A nanobody against TorD, one mutation at a time

The target was the cytoplasmic chaperone TorD from Rubrivivax: MSEMQVHNGDEAPTRAALWALLARVVIERPTPQWLDELDTELATVEAGRPLAPQLSGLLVALRKSRRHPGGATVLAVDRTRLLSMVMHGETLSPPCESAALGAAPGGDRVLDVLRSYREAGYEAMAALGAPDHLGNELRFVAHLCRLEGEALAAGDAAAAQRWRAQQLRFLSRHVLAWVPAHCEQLAAKAATGYYAAAAVLIGRACKLALDELDPFTPMIPVAA

The starting nanobody, numbered sequentially along its chain, was: QVQLQESGGGLVQPGGSLRLSCAASGYTFDLFKMNWVRQAPGEGREWVSGINWDGSSTYYADSVKGRFTIARDNVKNTLYLLMDSLKSDDTAVYYCARRNYQIPDNPYAVYWGQGTQVTVSS

Here is the predicted structure of the unmutated complex.
Amino acid sequence: MSEMQVHNGDEAPTRAALWALLARVVIERPTPQWLDELDTELATVEAGRPLAPQLSGLLVALRKSRRHPGGATVLAVDRTRLLSMVMHGETLSPPCESAALGAAPGGDRVLDVLRSYREAGYEAMAALGAPDHLGNELRFVAHLCRLEGEALAAGDAAAAQRWRAQQLRFLSRHVLAWVPAHCEQLAAKAATGYYAAAAVLIGRACKLALDELDPFTPMIPVAA
Amino acid sequence: QVQLQESGGGLVQPGGSLRLSCAASGYTFDLFKMNWVRQAPGEGREWVSGINWDGSSTYYADSVKGRFTIARDNVKNTLYLLMDSLKSDDTAVYYCARRNYQIPDNPYAVYWGQGTQVTVSS
């Protein structure tokens, strides 16, 4: 019976904190209070972790915006352009999976998102305007990571494995299908360095995610 | 539909070299790790090598370390296996493979290619 390989630094609480941060950067209005909180969190990032360059890039961009008296307002305008479900004649699709992929909002893809949420007890934030909004999908990944961590703390390895399996399924089926490509477009069209850096960070985090989660890394299990 | 197509196999003498290719389509190639697996006649499948999504980490079975090199070209959606110092024990059908994360609890849920034959004989 093969023992699952665990990667150092990829513990479920650490992953939950990362995905929660990514979700909050999308969800939170860029008020001075939120920007202060984010600055504090980003200032403690260790240089050796895999996303350290992208996290540092976000911190630098954040601090540039904070130096200006109207910086939070400029960020709020950019957020509306990029992350609102209502687009102002831009060529960028609304920031939800169905729109990015040209899928029907009531179709099988969105129904699978909703089923995934129900199975894990996640309630989508209605304020984001769609259950498959970028903010909801990122927040759901954080939710699954948190459930894994809670199961491990309770000594329930079977439940923890089921939550990790749901992370692999949801990332591969939903998040990775659209978010990396959408983040490339967000970074190109952002008016602020803050939202450009946020998009780069989210896209990079997605590209590392399966490597960190696959219990059979580095090898595919085969019969001996 | 995920599709993987290997090529580049053939007959080679011991000590020879071959380059295998795997053309991938039907998914976003540069988001997934890729693998080479081989199956010798009458044997089970043996994992040979793996590579992460951007090629920055590569992994090898002990039986091939120092002789084989895995590489990927994310512009052409192609996976490679460069095989040097070939031995008779390397005779096998070689497959490229990707995990099927839609069945994450089944470790054998894998997308396979059709395979390409490598034969090392004097």
């Amino acid at each position: 019976m093969s023992e699952m390989q665990v990667h150092n630094g990829d513990e479920a609480p650490t992953r939950a904190a990362l995905w929660a941060l990514l979700a909050r950067v999308v969800i939170e209005r860029p008020t001075p209070q939120w920007l202060d909180e984010l600055d504090t969190e980003l200032a403690t990032v260790e240089a050796g972790r895999p996303l350290a360059p992208q996290l540092s890039g976000l911190l630098v961009a954040l601090r540039k915006s904070r130096r200006h008296p109207g910086g939070a307002t400029v960020l709020a305008v950019d957020r509306t352009r990029l992350l609102s479900m209502v687009m102002h004649g831009e060529t960028l699709s609304p920031p939800c999976e169905s729109a990015a992929l040209g899928a029907a909002p009531g179709g099988d893809r969105v129904l699978d998102v909703l089923r995934s949420y129900r199975e894990a007890g996640y309630e989508a934030m209605a304020a984001l305007g769609a259950p498959d909004h970028l903010g909801n999908e990122l927040r759901f990944v954080a939710h699954l990571c948190r459930l894994e961590g809670e199961a491990l703390a309770a000594g329930d390895a079977a439940a923890a494995q089921r939550w990790r399996a749901q992370q692999l399924r949801f990332l591969s089926r939903h998040v990775l299908a659209w978010v990396p490509a959408h983040c490339e477009q967000l970074a190109a069209k952002a008016a602020t360095g803050y939202y450009a850096a946020a998009a780069v960070l989210i896209g990079r985090a997605c590209k590392l995610a399966l490597d960190e989660l696959d219990p059979f890394t580095p090898m595919i299990p085969v019969a001996a | 539909q995920v599709q993987l197509q290997e090529s580049g196999g053939g007959l080679v003498q011991p000590g020879g070299s071959l380059r295998l290719s795997c053309a991938a389509s039907g998914y976003t190639f540069d988001l997934f790790k890729m693998n080479w697996v081989r199956q010798a006649p009458g044997e089970g499948r043996e994992w040979v090598s793996g590579i992460n999504w951007d090629g920055s980490s590569t992994y090898y079975a002990d039986s091939v370390k120092g002789r084989f090199t895995i590489a990927r070209d994310n512009v052409k959606n192609t996976l490679y296996l460069l095989m040097d110092s070939l031995k008779s024990d390397d005779t096998a059908v070689y497959y490229c493979a990707r995990r099927n994360y839609q069945i994450p609890d089944n470790p054998y849920a894998v997308y396979w290619g059709q395979g390409t034959q490598v034969t090392v004989s004097s």

All structures and binding outcomes here were predicted by computer, and none was measured.

Round 1 mutated the binder's tyrosine 101 to arginine in CDR3. The tyrosine lay against target Leu168, Ser172, Leu210 and Asp214, hydrogen bonding to the aspartate. Predicted affinity decreased, and the starting design remained the parent. The variant could not be placed reliably, which suggested that this partly hydrophobic site suited a ring better than a flexible, charged chain.

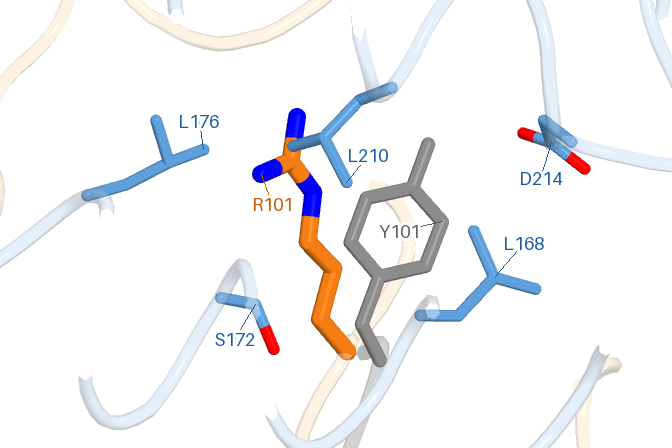
Tyrosine 101 (gray) to arginine (orange), overlaid on the parent's pose, with target Leu168, Ser172, Leu210 and Asp214 in blue. Throughout, dashed lines are the polar contacts of just the one model drawn; the text follows the consensus of the predictions, so the two can differ.

Round 2 changed the neighboring glutamine 102 to arginine. The glutamine hydrogen bonded to target Ser172 and rested against Arg173. The predicted effect was negative, and the mutation was dropped. No dependable pose emerged, perhaps because target Arg169 and Arg173 repelled the added positive charge.

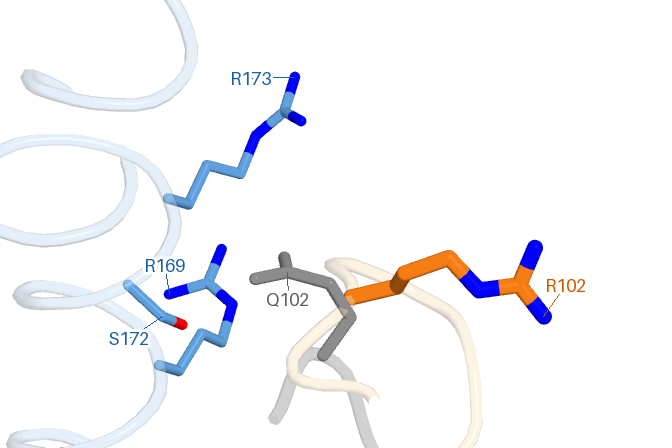
Glutamine 102 to arginine, with target Arg169, Ser172 and Arg173.

Round 3 took CDR2 asparagine 52, which only grazed target Asp211, to histidine. Predicted affinity was essentially unchanged, so the parent stayed. Histidine packed against Asp211, while binder Lys33 exchanged its salt bridge to target Asp214 for a backbone hydrogen bond and lost its bond to Thr217. Gains and losses may have cancelled.

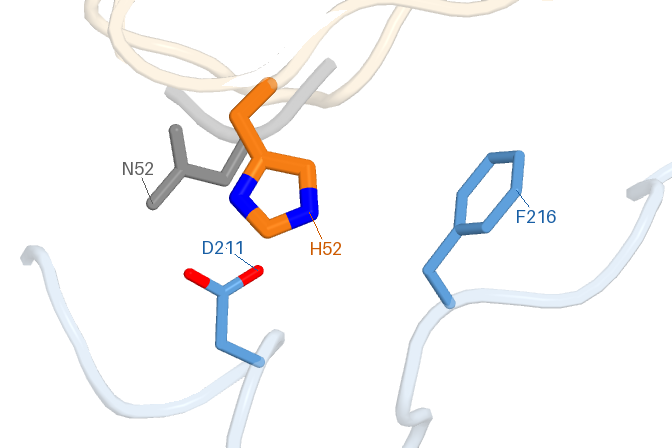
Asparagine 52 to histidine, with target Asp211 and Phe216.

Round 4 mutated valine 110 to histidine in CDR3, where the valine touched target Ile220. The modelled interface improved greatly, and this variant became the parent. The histidine itself held no consistent contact, but the pose shifted: binder Trp47 reached target Phe216 and Pro218, and binder Lys33 bonded to the backbone of Asp214. The benefit may have come from this reseating along the target's C-terminal tail, although some other contacts there were lost.

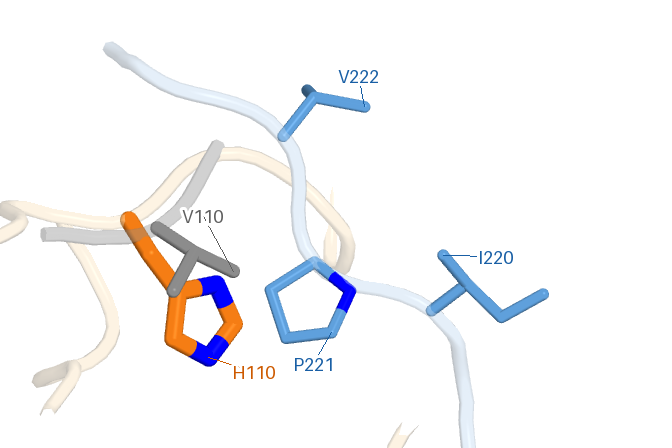
Valine 110 to histidine, with target Ile220, Pro221 and Val222.

Round 5 changed the binder's asparagine 52, still at the edge of target Asp211, to serine. The predicted effect was neutral, and asparagine was retained. Serine made equally little contact. With three side chains performing alike, this position seemed to contribute little.

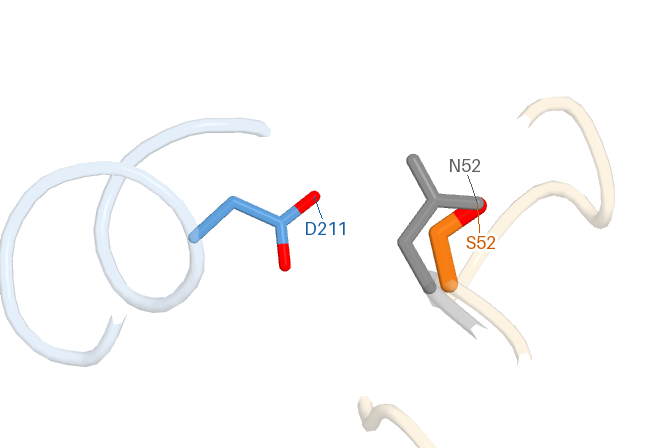
Asparagine 52 to serine, with target Asp211.

Round 6 mutated CDR3 proline 104, which sat against target Ala165 and Arg169, to arginine. Predicted affinity decreased sharply, and proline stayed. The arginine formed a salt bridge with target Glu119 but also pressed close to the positive Arg169. That repulsion, possibly with the loss of proline's rigidity, probably outweighed the new bridge.

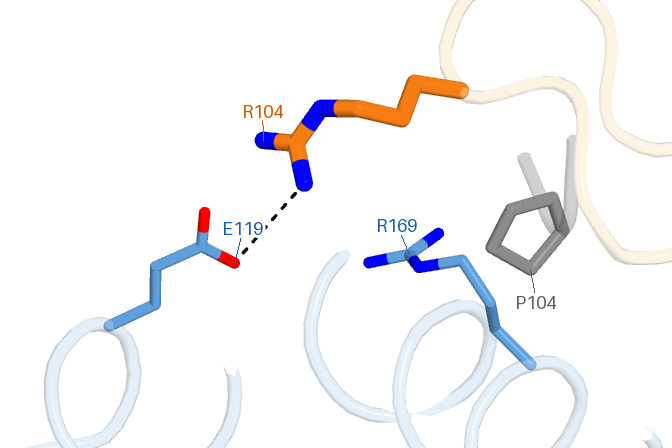
Proline 104 to arginine, with the parent overlaid on the new pose beside target Glu119 and Arg169.

Round 7 changed lysine 33 to serine in CDR1. The lysine made a salt bridge and a backbone hydrogen bond with target Asp214 and leaned on Phe216. The predicted effect was strongly negative, so the parent was kept. No reliable binding pose was found. Serine, short and uncharged, presumably could replace neither the lysine's reach nor its charge.

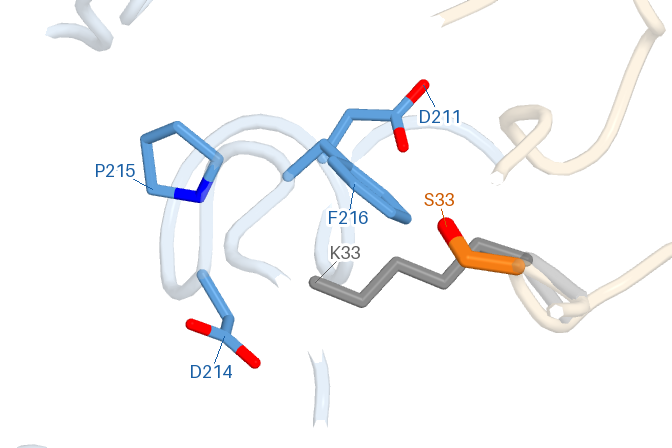
Lysine 33 to serine, with target Asp211, Asp214, Pro215 and Phe216.

Round 8 mutated the binder's glutamine 102, still bonded to target Ser172 and touching Arg173, to glutamate. Predicted affinity increased, and Glu102 joined His110 in the parent. The glutamate gave up the serine bond and formed salt bridges with target Arg169 and Arg173. Charge matching probably explained both this result and round 2, since this basic patch favored an acid over an amide, and an amide over a base.

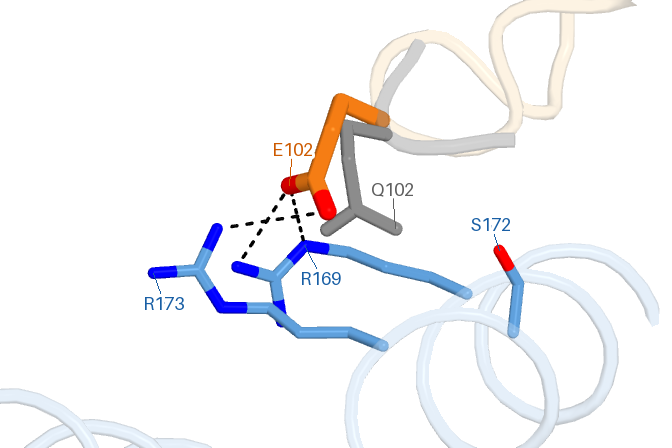
Glutamine 102 to glutamate, with target Arg169, Ser172 and Arg173.

Round 9 took leucine 31 to tyrosine in CDR1, where the leucine contacted target Leu176, Pro180 and Lys207. The modelled interface improved, and Tyr31 was carried forward. The ring met the same three residues and may have covered them more fully. Elsewhere, binder Asn35 reached target Phe216, binder Arg45 bonded to the backbone of Pro221, and binder Tyr111 met Ala224, so part of the gain could have been indirect.

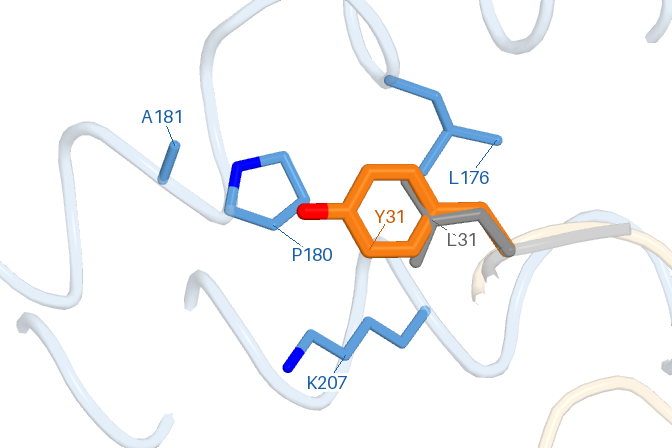
Leucine 31 to tyrosine, with target Leu176, Pro180, Ala181 and Lys207.

Round 10 mutated tryptophan 53 to histidine in CDR2. The tryptophan spanned target Arg204, Lys207, Leu208 and Asp211. Predicted affinity decreased, and the parent stood. Histidine hydrogen bonded to Asp211 and the backbone of Lys207 but no longer reached Arg204. The new polar bonds apparently did not make up for the smaller ring.

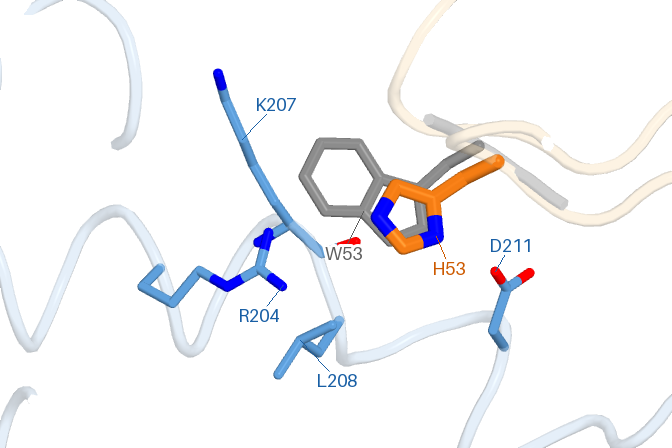
Tryptophan 53 to histidine, with target Arg204, Lys207, Leu208 and Asp211.

Round 11 changed the same tryptophan 53, lying across those four helix residues, to tyrosine. The modelled interface deteriorated, and tryptophan was kept. Tyrosine hydrogen bonded to target Arg204 and packed against the other three, while several binder contacts with the tail disappeared. Together, the two substitutions suggested that broad aromatic surface mattered more here than added hydrogen bonds.

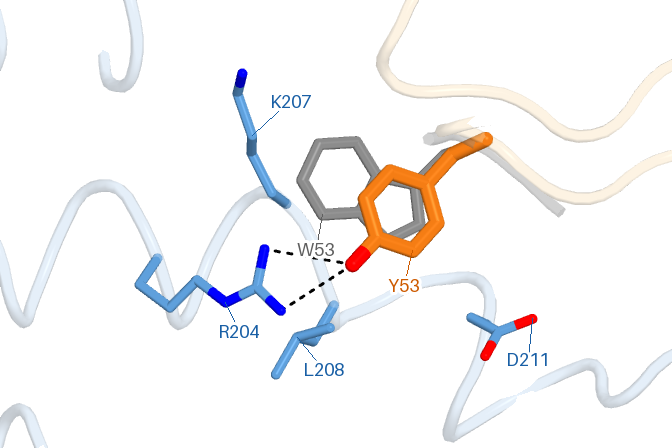
Tryptophan 53 to tyrosine, with target Arg204, Lys207, Leu208 and Asp211.

Round 12 mutated CDR1 phenylalanine 32, which rested on target Ser172 and Leu210, to alanine. A large decrease in predicted affinity left the parent in place. Alanine kept no steady hold on the target, and removing the ring likely left a gap in the interface.

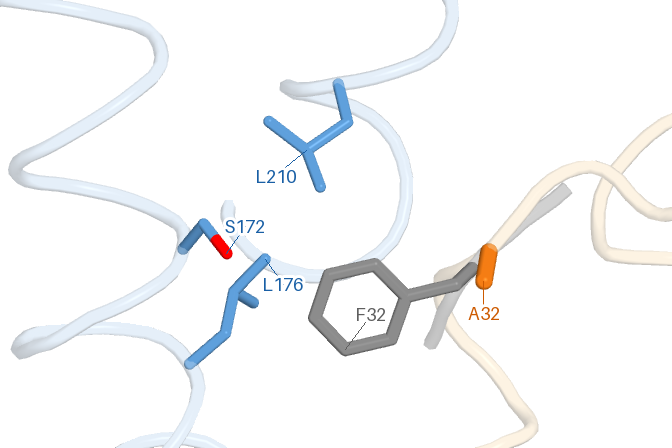
Phenylalanine 32 to alanine, with target Ser172, Leu176 and Leu210.

Round 13 changed alanine 97 to valine at the base of CDR3, where the alanine touched target Pro221. The modelled interface deteriorated severely, and the mutation was discarded. Valine met target Ile220 instead, the pose shifted, and binder Phe32 and Asn35 lost their respective contacts with Ser172 and Phe216. The branched side chain may have been too bulky to let the tail lie as before.

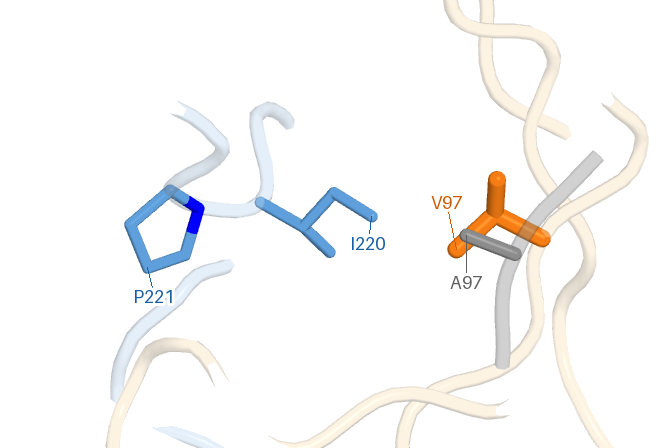
Alanine 97 to valine, with target Ile220 and Pro221.

Round 14 took the binder's tyrosine 101 to threonine. The tyrosine still lay among target Leu168, Ser172 and Leu210 and bonded to Asp214. The predicted effect was strongly negative, so tyrosine remained. Threonine touched the same residues but hydrogen bonded to Ser172 instead, in a shifted pose that lacked binder Lys33's salt bridge. As arginine had also fared worse, the site probably depended on a ring with a hydroxyl at its far end.

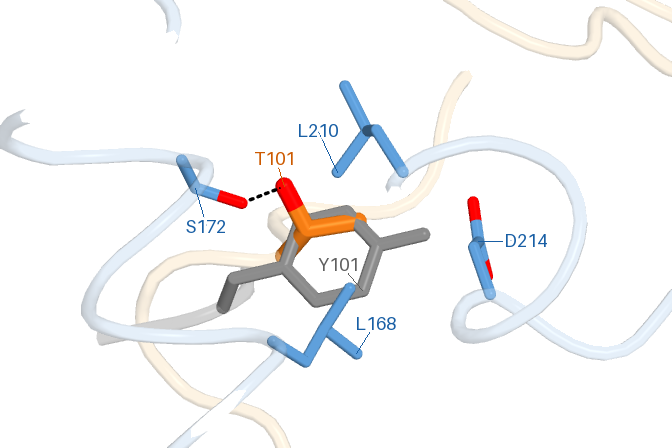
Tyrosine 101 to threonine, with target Leu168, Ser172, Leu210 and Asp214.

Round 15 mutated CDR3 tyrosine 111, which lay against target Ala224, to arginine. Predicted affinity held about level, and the parent was unchanged. Arginine scarcely reached Ala224, though binder Asn100 gained a bond to that residue's backbone. The ring's contact at the tip of the tail seemed dispensable.

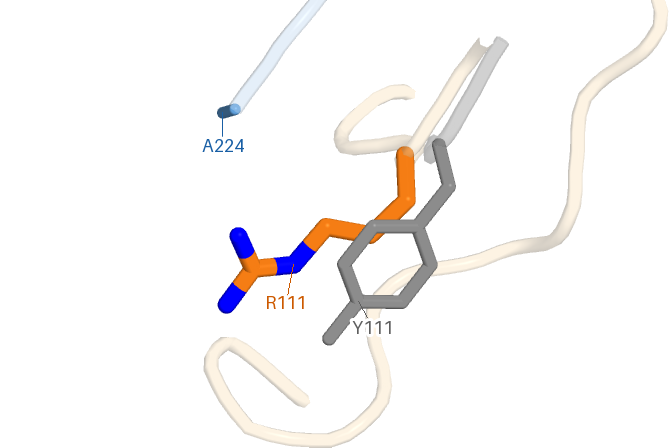
Tyrosine 111 to arginine, with target Ala224.

Round 16 changed tyrosine 59 to arginine in CDR2, where the tyrosine packed against target Phe216. The modelled interface deteriorated, and tyrosine stayed. Arginine still touched Phe216, but binder Asn35 and Trp47 no longer did, suggesting that the cluster around this target ring had loosened.

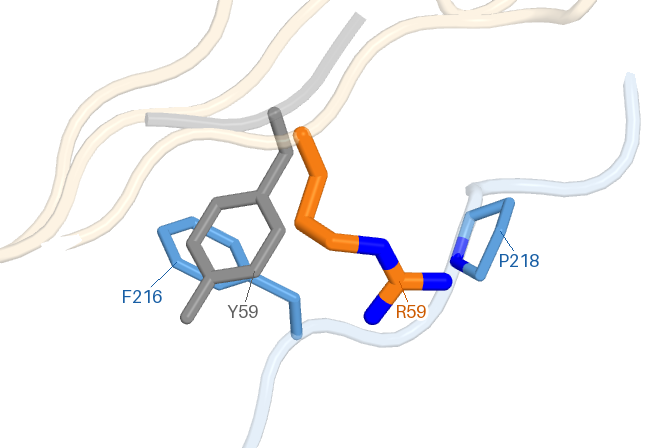
Tyrosine 59 to arginine, with target Phe216 and Pro218.

Round 17 mutated the binder's phenylalanine 32, in contact with target Ser172 and Leu210, to tryptophan. Predicted affinity decreased steeply, and the parent was retained. Tryptophan kept both contacts and added target Leu176, yet binder Asn35, Val37 and Arg45 lost contacts with the tail. The larger ring may have disturbed the wider fit. With alanine also disfavored, the site appeared sensitive to size in both directions.

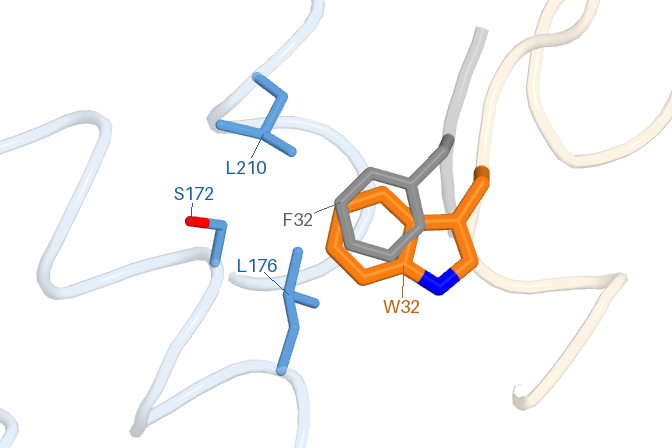
Phenylalanine 32 to tryptophan, with target Ser172, Leu176 and Leu210.

The best design overall was the parent from round 9, which carried Tyr31, Glu102 and His110 and had a confidently modelled interface that ranked far above the start: QVQLQESGGGLVQPGGSLRLSCAASGYTFDYFKMNWVRQAPGEGREWVSGINWDGSSTYYADSVKGRFTIARDNVKNTLYLLMDSLKSDDTAVYYCARRNYEIPDNPYAHYWGQGTQVTVSS

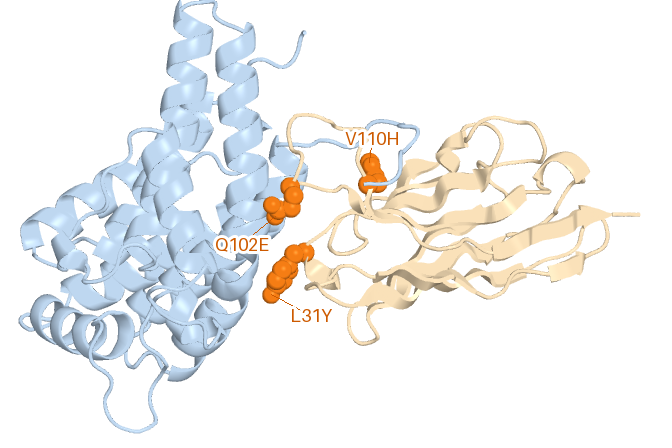
The final complex, with the target pale blue, the binder pale orange and the side chains that differ from the start as orange spheres.

Taken together, the predictions favored a binder that covered the target's helices with aromatic side chains. These were tyrosine at 31 against target Leu176, Pro180 and Lys207, phenylalanine at 32 against Ser172 and Leu210, tryptophan at 53 along the helix from Arg204 to Asp211, and tyrosine at 101 reaching Asp214. They also favored matched charges, with binder Glu102 facing target Arg169 and Arg173, and binder Lys33 pairing with target Asp214 alongside binder Arg99, which was never varied.

Along the target's tail, the predictions favored tyrosine at binder position 59 beside target Phe216, a small alanine at 97 against Pro221, and histidine at 110, which in the final model touched Pro221 and made backbone hydrogen bonds with Val222 and Ala224. Binder positions 52 and 111 tolerated the substitutions tried. The changes to avoid were arginine at 59, 101, 102 or 104, smaller side chains at 33, 53 or 101, extra bulk at 97, and a much smaller or a larger residue at 32, even when the substitution offered a new hydrogen bond or salt bridge.